Interviewer: What are we looking at, and how does the starting design sit?
The target: MNYSTASLKGEDLVSCVELFRTIFQSAPWLESWSVPAVEERLRDLMNTPKSFGLALYAEGKMIGFTIGNSRRTSGGWNFYIAEFCIDNRLQGRGAGSFLMRSLEEFLEEKGVSSINLLTSHAGDAADFYIKNGFVEKENRIVMVKQT
The starting design: SRNLTMSPEELRAELAKLRARYPNINPDAPILQLIEGLSNSRRPDSRRLGAVIRHARDTGDEATLARVRALMKEPQ

Folding the sequences together gives this model.
């Protein structure tokens, strides 16, 4: 399988919206997303300061993408992955690892020293990130307050 | 040989676990989509839940299907 990546640009928004809805409205997520809601989310991510994203292509078709932003820390630059998704029908063919390695190469060139994200416990997503060198930070928690 | 039924209490517990794993799951998701996602899960308890719902659909067990639909819509 021949994969390639390209930096996400504003003109990619329509393709990203369609792909996002296809992925997350399908099993196992089975979410409900309107086009305007996804468009708002992805546009906001693309307009976040220090944002960066990559599209993943196979045979000229976008089959995945990632979007995140760099954040200054006391020890350097951290990149937060806000979205990382691969077409469900192409899972298990190295596409996710290729996109991750491409992202890491770009971030290393930019002097980013760490990457973080939030993902569900005990799922295929967590296993994917562990396989790609992520570790769980047991000293940090997510706190939620309903409003 | 597999157990293709669940008590109402067991069904509630298993669906609550699904909803905790996917907190944004559509409460109106069609039964066929639930069966597909559960059947393809790598978790044995999810696959059993999928089999129970599939069996209810295949045998016309409308009471079980109605209970599944109601449990998916309960406030979390």
């Amino acid at each position: 399988m021949n994969y390639s990546t390209a930096s996400l640009k504003g003109e990619d928004l329509v393709s990203c919206v369609e792909l996002f809805r296809t992925i997350f409205q399908s099993a196992p997520w089975l979410e409900s997303w309107s086009v305007p809601a996804v468009e708002e989310r992805l546009r906001d991510l693309m307009n976040t300061p220090k944002s960066f994203g990559l599209a993943l292509y196979a045979e000229g078709k976008m089959i995945g993408f990632t979007i995140g932003n760099s954040r200054r820390t006391s020890g350097g630059w951290n990149f937060y992955i806000a979205e990382f998704c691969i077409d469900n029908r192409l899972q298990g063919r190295g596409a996710g690892s290729f996109l991750m390695r491409s992202l890491e190469e770009f971030l290393e060139e930019k002097g980013v020293s760490s990457i973080n994200l939030l993902t569900s416990h005990a799922g295929d997503a967590a296993d994917f990130y562990i396989k790609n060198g992520f570790v769980e930070k047991e000293n940090r928690i997510v706190m939620v307050k309903q409003t | 040989s597999r157990n293709l039924t669940m008590s109402p209490e067991e069904l509630r517990a298993e669906l609550a676990k699904l909803r905790a794993r996917y907190p944004n799951i559509n409460p109106d998701a069609p039964i066929l989509q639930l069966i597909e996602g559960l059947s393809n899960s790598r978790r044995p308890d999810s696959r059993r839940l999928g089999a129970v719902i599939r069996h209810a659909r295949d045998t016309g067990d409308e009471a079980t299907l109605a209970r599944v639909r109601a449990l998916m819509k309960e406030p979390q």

Designer: The target is a GNAT family acetyltransferase from Bacillaceae, an enzyme family that transfers acetyl groups from acetyl-CoA. The binder is a 76-residue minibinder. Its main contacts come from the loop after helix 1: Y22 packs against target P28 and W29, N24 against target E31, and I25 against target L30. N26 shares a backbone-to-backbone hydrogen bond with target L30 and also packs against target S32. From helix 2, Q33 reaches target L30 too. Both the structures and the verdicts on binding here are computed, not measured. Each variant is compared with the parent, the best design so far.

Interviewer: Start in the loop, with N26Y. What does the mutation do?

Designer: It is predicted to bind far worse, so the parent stays. N26 is a compact polar residue lying against target S32 and bonded through its backbone to target L30. With Y26, the prediction settles on no reliable placement, so there are no new contacts to read. The likely problem is size: tyrosine is much bulkier than asparagine.

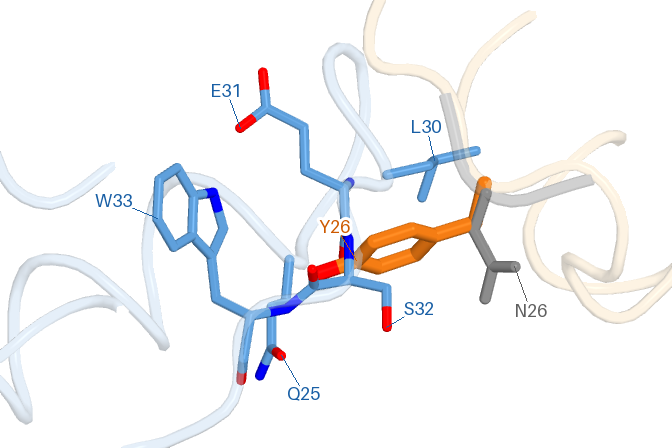
N26Y laid onto the earlier design's pose, with the old side chain in gray, the new one in orange and target residues including L30, E31 and S32 in blue. These views use one predicted model apiece and draw its polar contacts as dashes; some don't hold up in repeat predictions, and the text doesn't count them.

Interviewer: Now helix 2, where Q33 lies against target L30. What about Q33G?

Designer: This variant comes out ahead in the prediction and becomes the parent. Glycine has no side chain, so G33 only grazes target A27 and L30, while binder E36, further along the helix, now packs against target A27. Perhaps removing the bulk of glutamine lets the helix settle more favorably, though the contacts alone don't prove it.

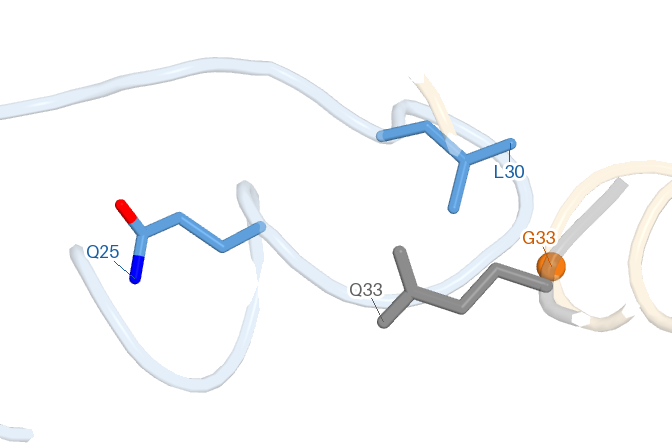
Q33G, with target residues Q25 and L30.

Interviewer: With G33 carried forward, the next mutation is N24R, in the loop facing target E31.

Designer: Predicted binding is much weaker, and the parent is kept. N24 packs against target E31; for R24 the model finds no dependable pose. That is puzzling on charge alone, since a positive arginine should suit a negative glutamate. The contacts don't explain the loss.

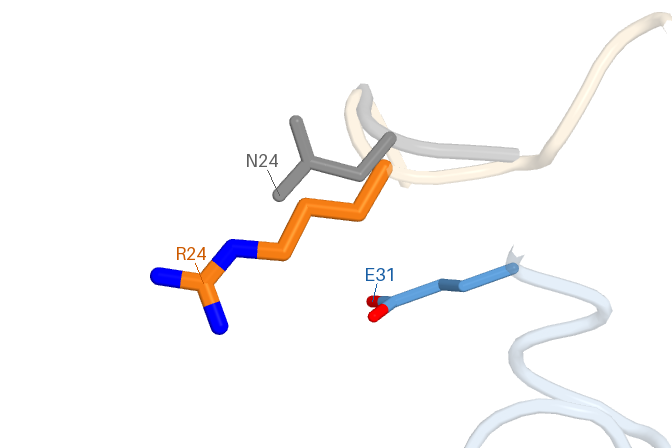
N24R laid onto the earlier design's pose, with target E31.

Interviewer: L34F is next, beside G33 in helix 2.

Designer: It falls far behind the parent in the prediction and is dropped. L34 makes only light contact with target L30. F34 is just as greasy but larger, and the binder loses its well-defined position. A plausible reading is that the space here suits leucine better than a bulky ring.

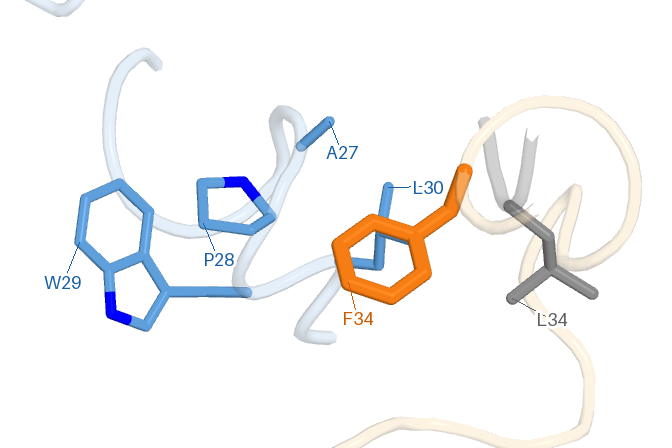
L34F laid onto the earlier design's pose, with target residues A27, P28, W29 and L30.

Interviewer: And E36I, at the helix 2 residue that packs against target A27?

Designer: Much worse predicted binding, so E36 remains. Isoleucine might look like a natural partner for an alanine, yet the variant has no trustworthy docked arrangement. The mutation removes a negative charge, which may matter, but the contact with A27 doesn't show why.

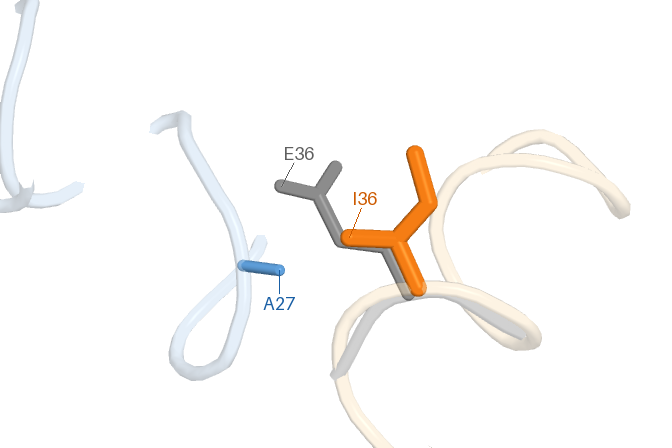
E36I laid onto the earlier design's pose, with target A27.

Interviewer: Back in the loop, I25 packs against target L30. What does I25D do?

Designer: The variant is predicted to bind far worse than the parent, which stays in place. Isoleucine and leucine make a hydrophobic pair. Aspartate puts a charge where there was a greasy side chain, and the pose becomes unreliable. Losing that hydrophobic match is the likely cause.

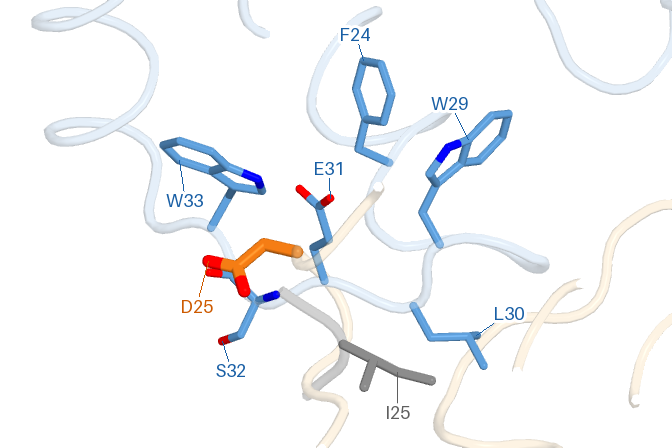
I25D laid onto the earlier design's pose, with target residues including W29, L30 and W33.

Interviewer: S41E sits in the loop after helix 2, close to target D124.

Designer: It comes out far behind in the prediction, and S41 is retained. Serine is small and neutral, and only brushes D124. Glutamate brings a negative charge towards a negative aspartate, so repulsion probably contributes. No confident interface remains to confirm it.

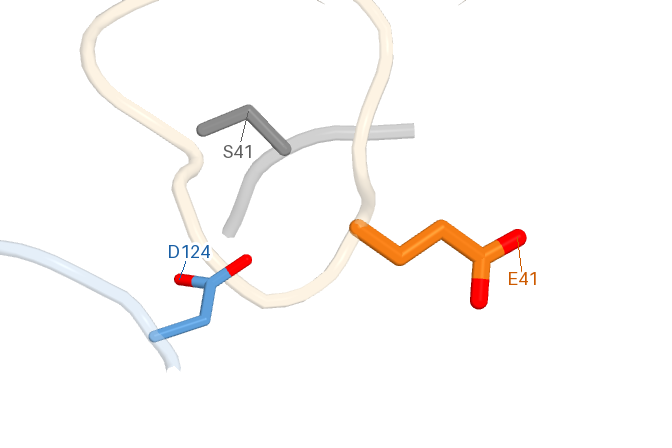
S41E laid onto the earlier design's pose, with target D124.

Interviewer: Position 36 again, this time with E36T.

Designer: Predicted binding is again much weaker, and the parent holds. Threonine is polar, unlike isoleucine, but it is shorter than glutamate and uncharged. Neither replacement gives a stable answer about where the binder sits. What they share is the loss of the negative charge, so that charge may be useful, though no listed contact shows it pairing with the target.

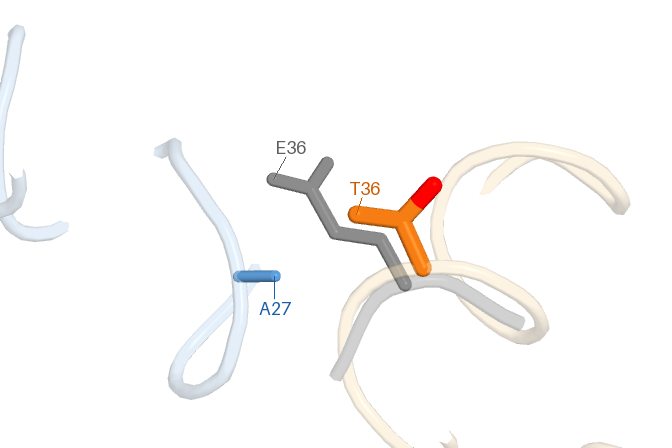
E36T laid onto the earlier design's pose, with target A27.

Interviewer: R21K, then, at the end of helix 1?

Designer: This variant is predicted to bind far worse and is set aside. In the parent, the backbone of R21 hydrogen-bonds to target S120. Lysine keeps the positive charge and leaves that backbone chemically unchanged, yet the predicted pose is lost. The contacts don't account for it.

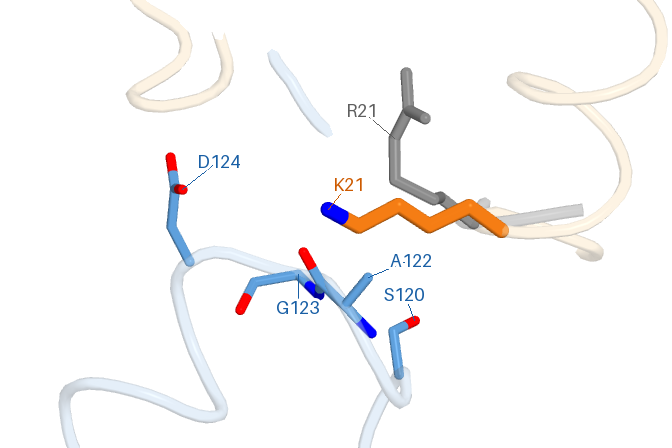
R21K laid onto the earlier design's pose, with target residues S120, A122, G123 and D124.

Interviewer: Its neighbor Y22 packs against target P28 and W29. What happens with Y22E?

Designer: Predicted binding drops sharply, and Y22 stays. An aromatic ring suits a proline and a tryptophan; glutamate offers no ring and adds a charge. Losing that aromatic packing is the probable reason the model can no longer place the binder with confidence.

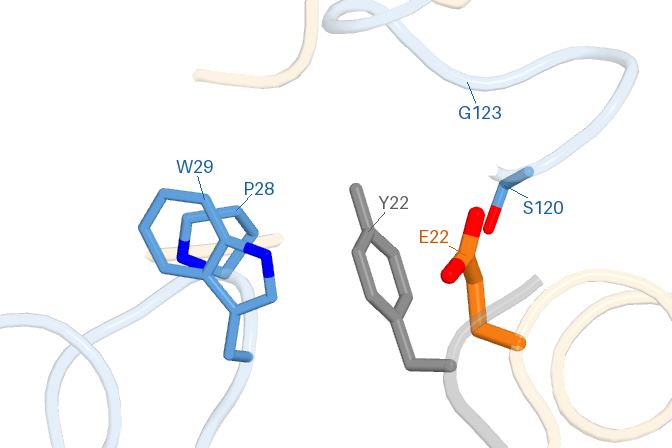
Y22E laid onto the earlier design's pose, with target residues P28, W29, S120 and G123.

Interviewer: Another look at position 26: N26A.

Designer: It lands far behind the parent in the prediction, so N26 is kept. In the current parent, N26 packs against target E31 as well as S32, alongside its backbone bond to L30. Alanine is small enough but lacks a polar side chain, and the pose is not reliable. Polarity may therefore matter here as well as size.

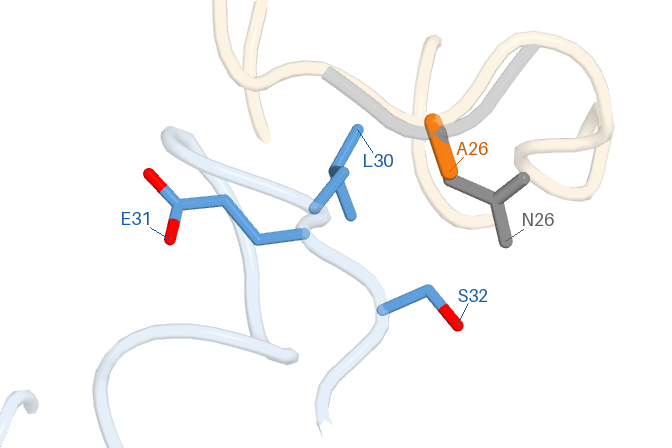
N26A laid onto the earlier design's pose, with target residues L30, E31 and S32.

Interviewer: R43K is in the loop after helix 2, where R43 skims target A122.

Designer: Predicted binding is far weaker, and the parent is unchanged. Lysine preserves the positive charge, and the original contact is slight, so nothing listed explains so large a fall. All that can be said is that the model gives K43 no secure pose.

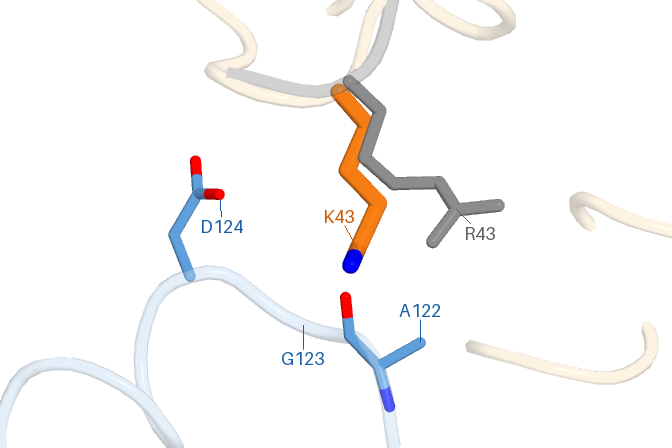
R43K laid onto the earlier design's pose, with target residues A122, G123 and D124.

Interviewer: Return to the end of helix 1, now with R21A.

Designer: This one is predicted to bind better and becomes the parent, joining Q33G. A21 keeps the backbone hydrogen bond to target S120 and also packs against target A122. Elsewhere, S41 and the backbone of R42 each gain a hydrogen bond to target D124, while R42 gives up a salt bridge with target D127. A small side chain probably fits better beside A122 than a long one.

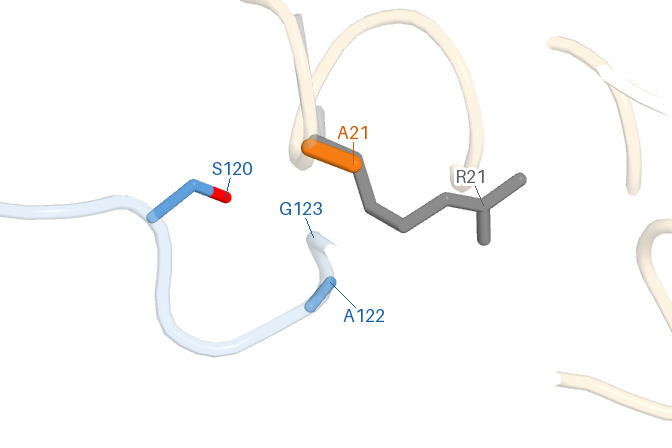
R21A, with target residues S120, A122 and G123.

Interviewer: On that parent, N24R comes round again.

Designer: Now it comes out ahead in the prediction, and R24 is carried forward. Where N24 packs against target E31 alone, R24 packs against E31 and W33 and forms salt bridges with E31 and E83. Opposite charges are the likely benefit, despite target R41 lying close with a like charge. The two parents tested with this mutation differ only at position 21, so its predicted effect depends on whether R21 or A21 is present; the contacts don't say how.

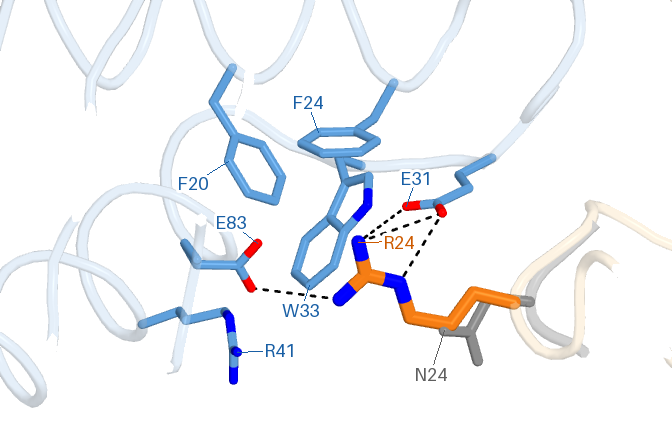
N24R, with target residues including E31, W33, R41 and E83.

Interviewer: What about R42L, in the loop near target D124?

Designer: It is predicted to bind much worse, and the parent stays. R42 only lightly touches D124, but it carries a positive charge near a negative one. Leucine removes that charge, which may be why no credible pose survives.

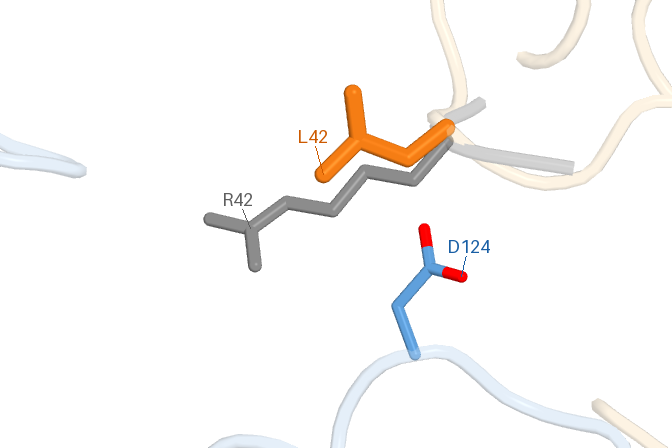
R42L laid onto the earlier design's pose, with target D124.

Interviewer: And N26D, the same loop position with a charged residue?

Designer: Predicted binding is about level with the parent, so the mutation is not adopted. D26 keeps the backbone bond to target L30 and the packing against E31 and S32. Aspartate is close to asparagine in size and is also polar, which may explain why it is tolerated. Elsewhere, the backbone bond from A21 to target S120 disappears, without a clear change in the overall verdict.

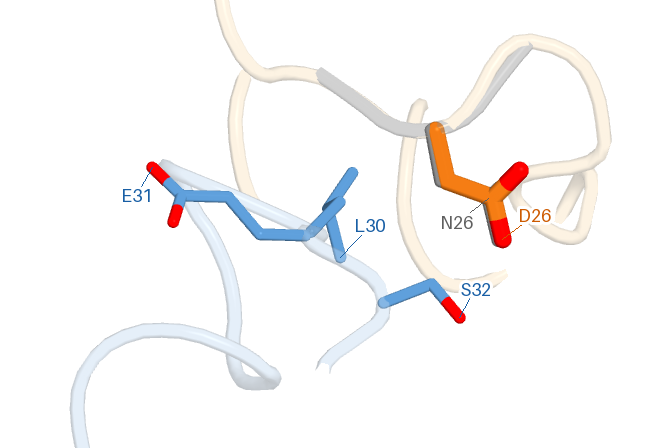
N26D, with target residues L30, E31 and S32.

Interviewer: Which design stands at the end?

Designer: The parent carrying Q33G, R21A and N24R, which is predicted to bind far better than the starting design.
The final design: SRNLTMSPEELRAELAKLRAAYPRINPDAPILGLIEGLSNSRRPDSRRLGAVIRHARDTGDEATLARVRALMKEPQ

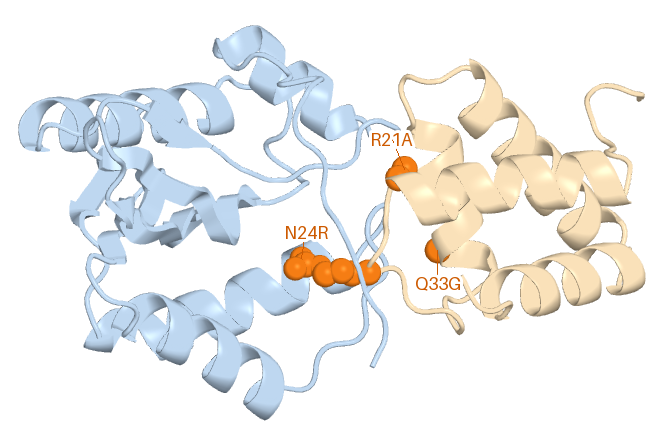
The whole final complex, with the target in pale blue, the binder in pale orange and the side chains that differ from the start as orange spheres.

Interviewer: So what does this target want from a binder?

Designer: The predictions favor a loop matched closely to target residues 28 to 33. Position 22 wants an aromatic residue against P28 and W29, and position 25 a hydrophobic one against L30; a negative charge fails at both. Position 26 favors a compact polar side chain: asparagine and aspartate hold, while alanine and tyrosine do not. Position 24 can use arginine's positive charge against E31 and E83, but only the background with A21 supports it.

Around that loop, position 21 favors small alanine beside A122 over arginine or lysine. In helix 2, glycine is preferred to glutamine at 33, leucine to phenylalanine at 34, and glutamate to isoleucine or threonine at 36, for reasons that remain uncertain. Near D124, avoid adding negative charge at 41 or removing the positive charge at 42. Keep R43 too, although its contacts don't explain why. Above all, retest a failed mutation when its surroundings change: N24R shows that a prediction can reverse.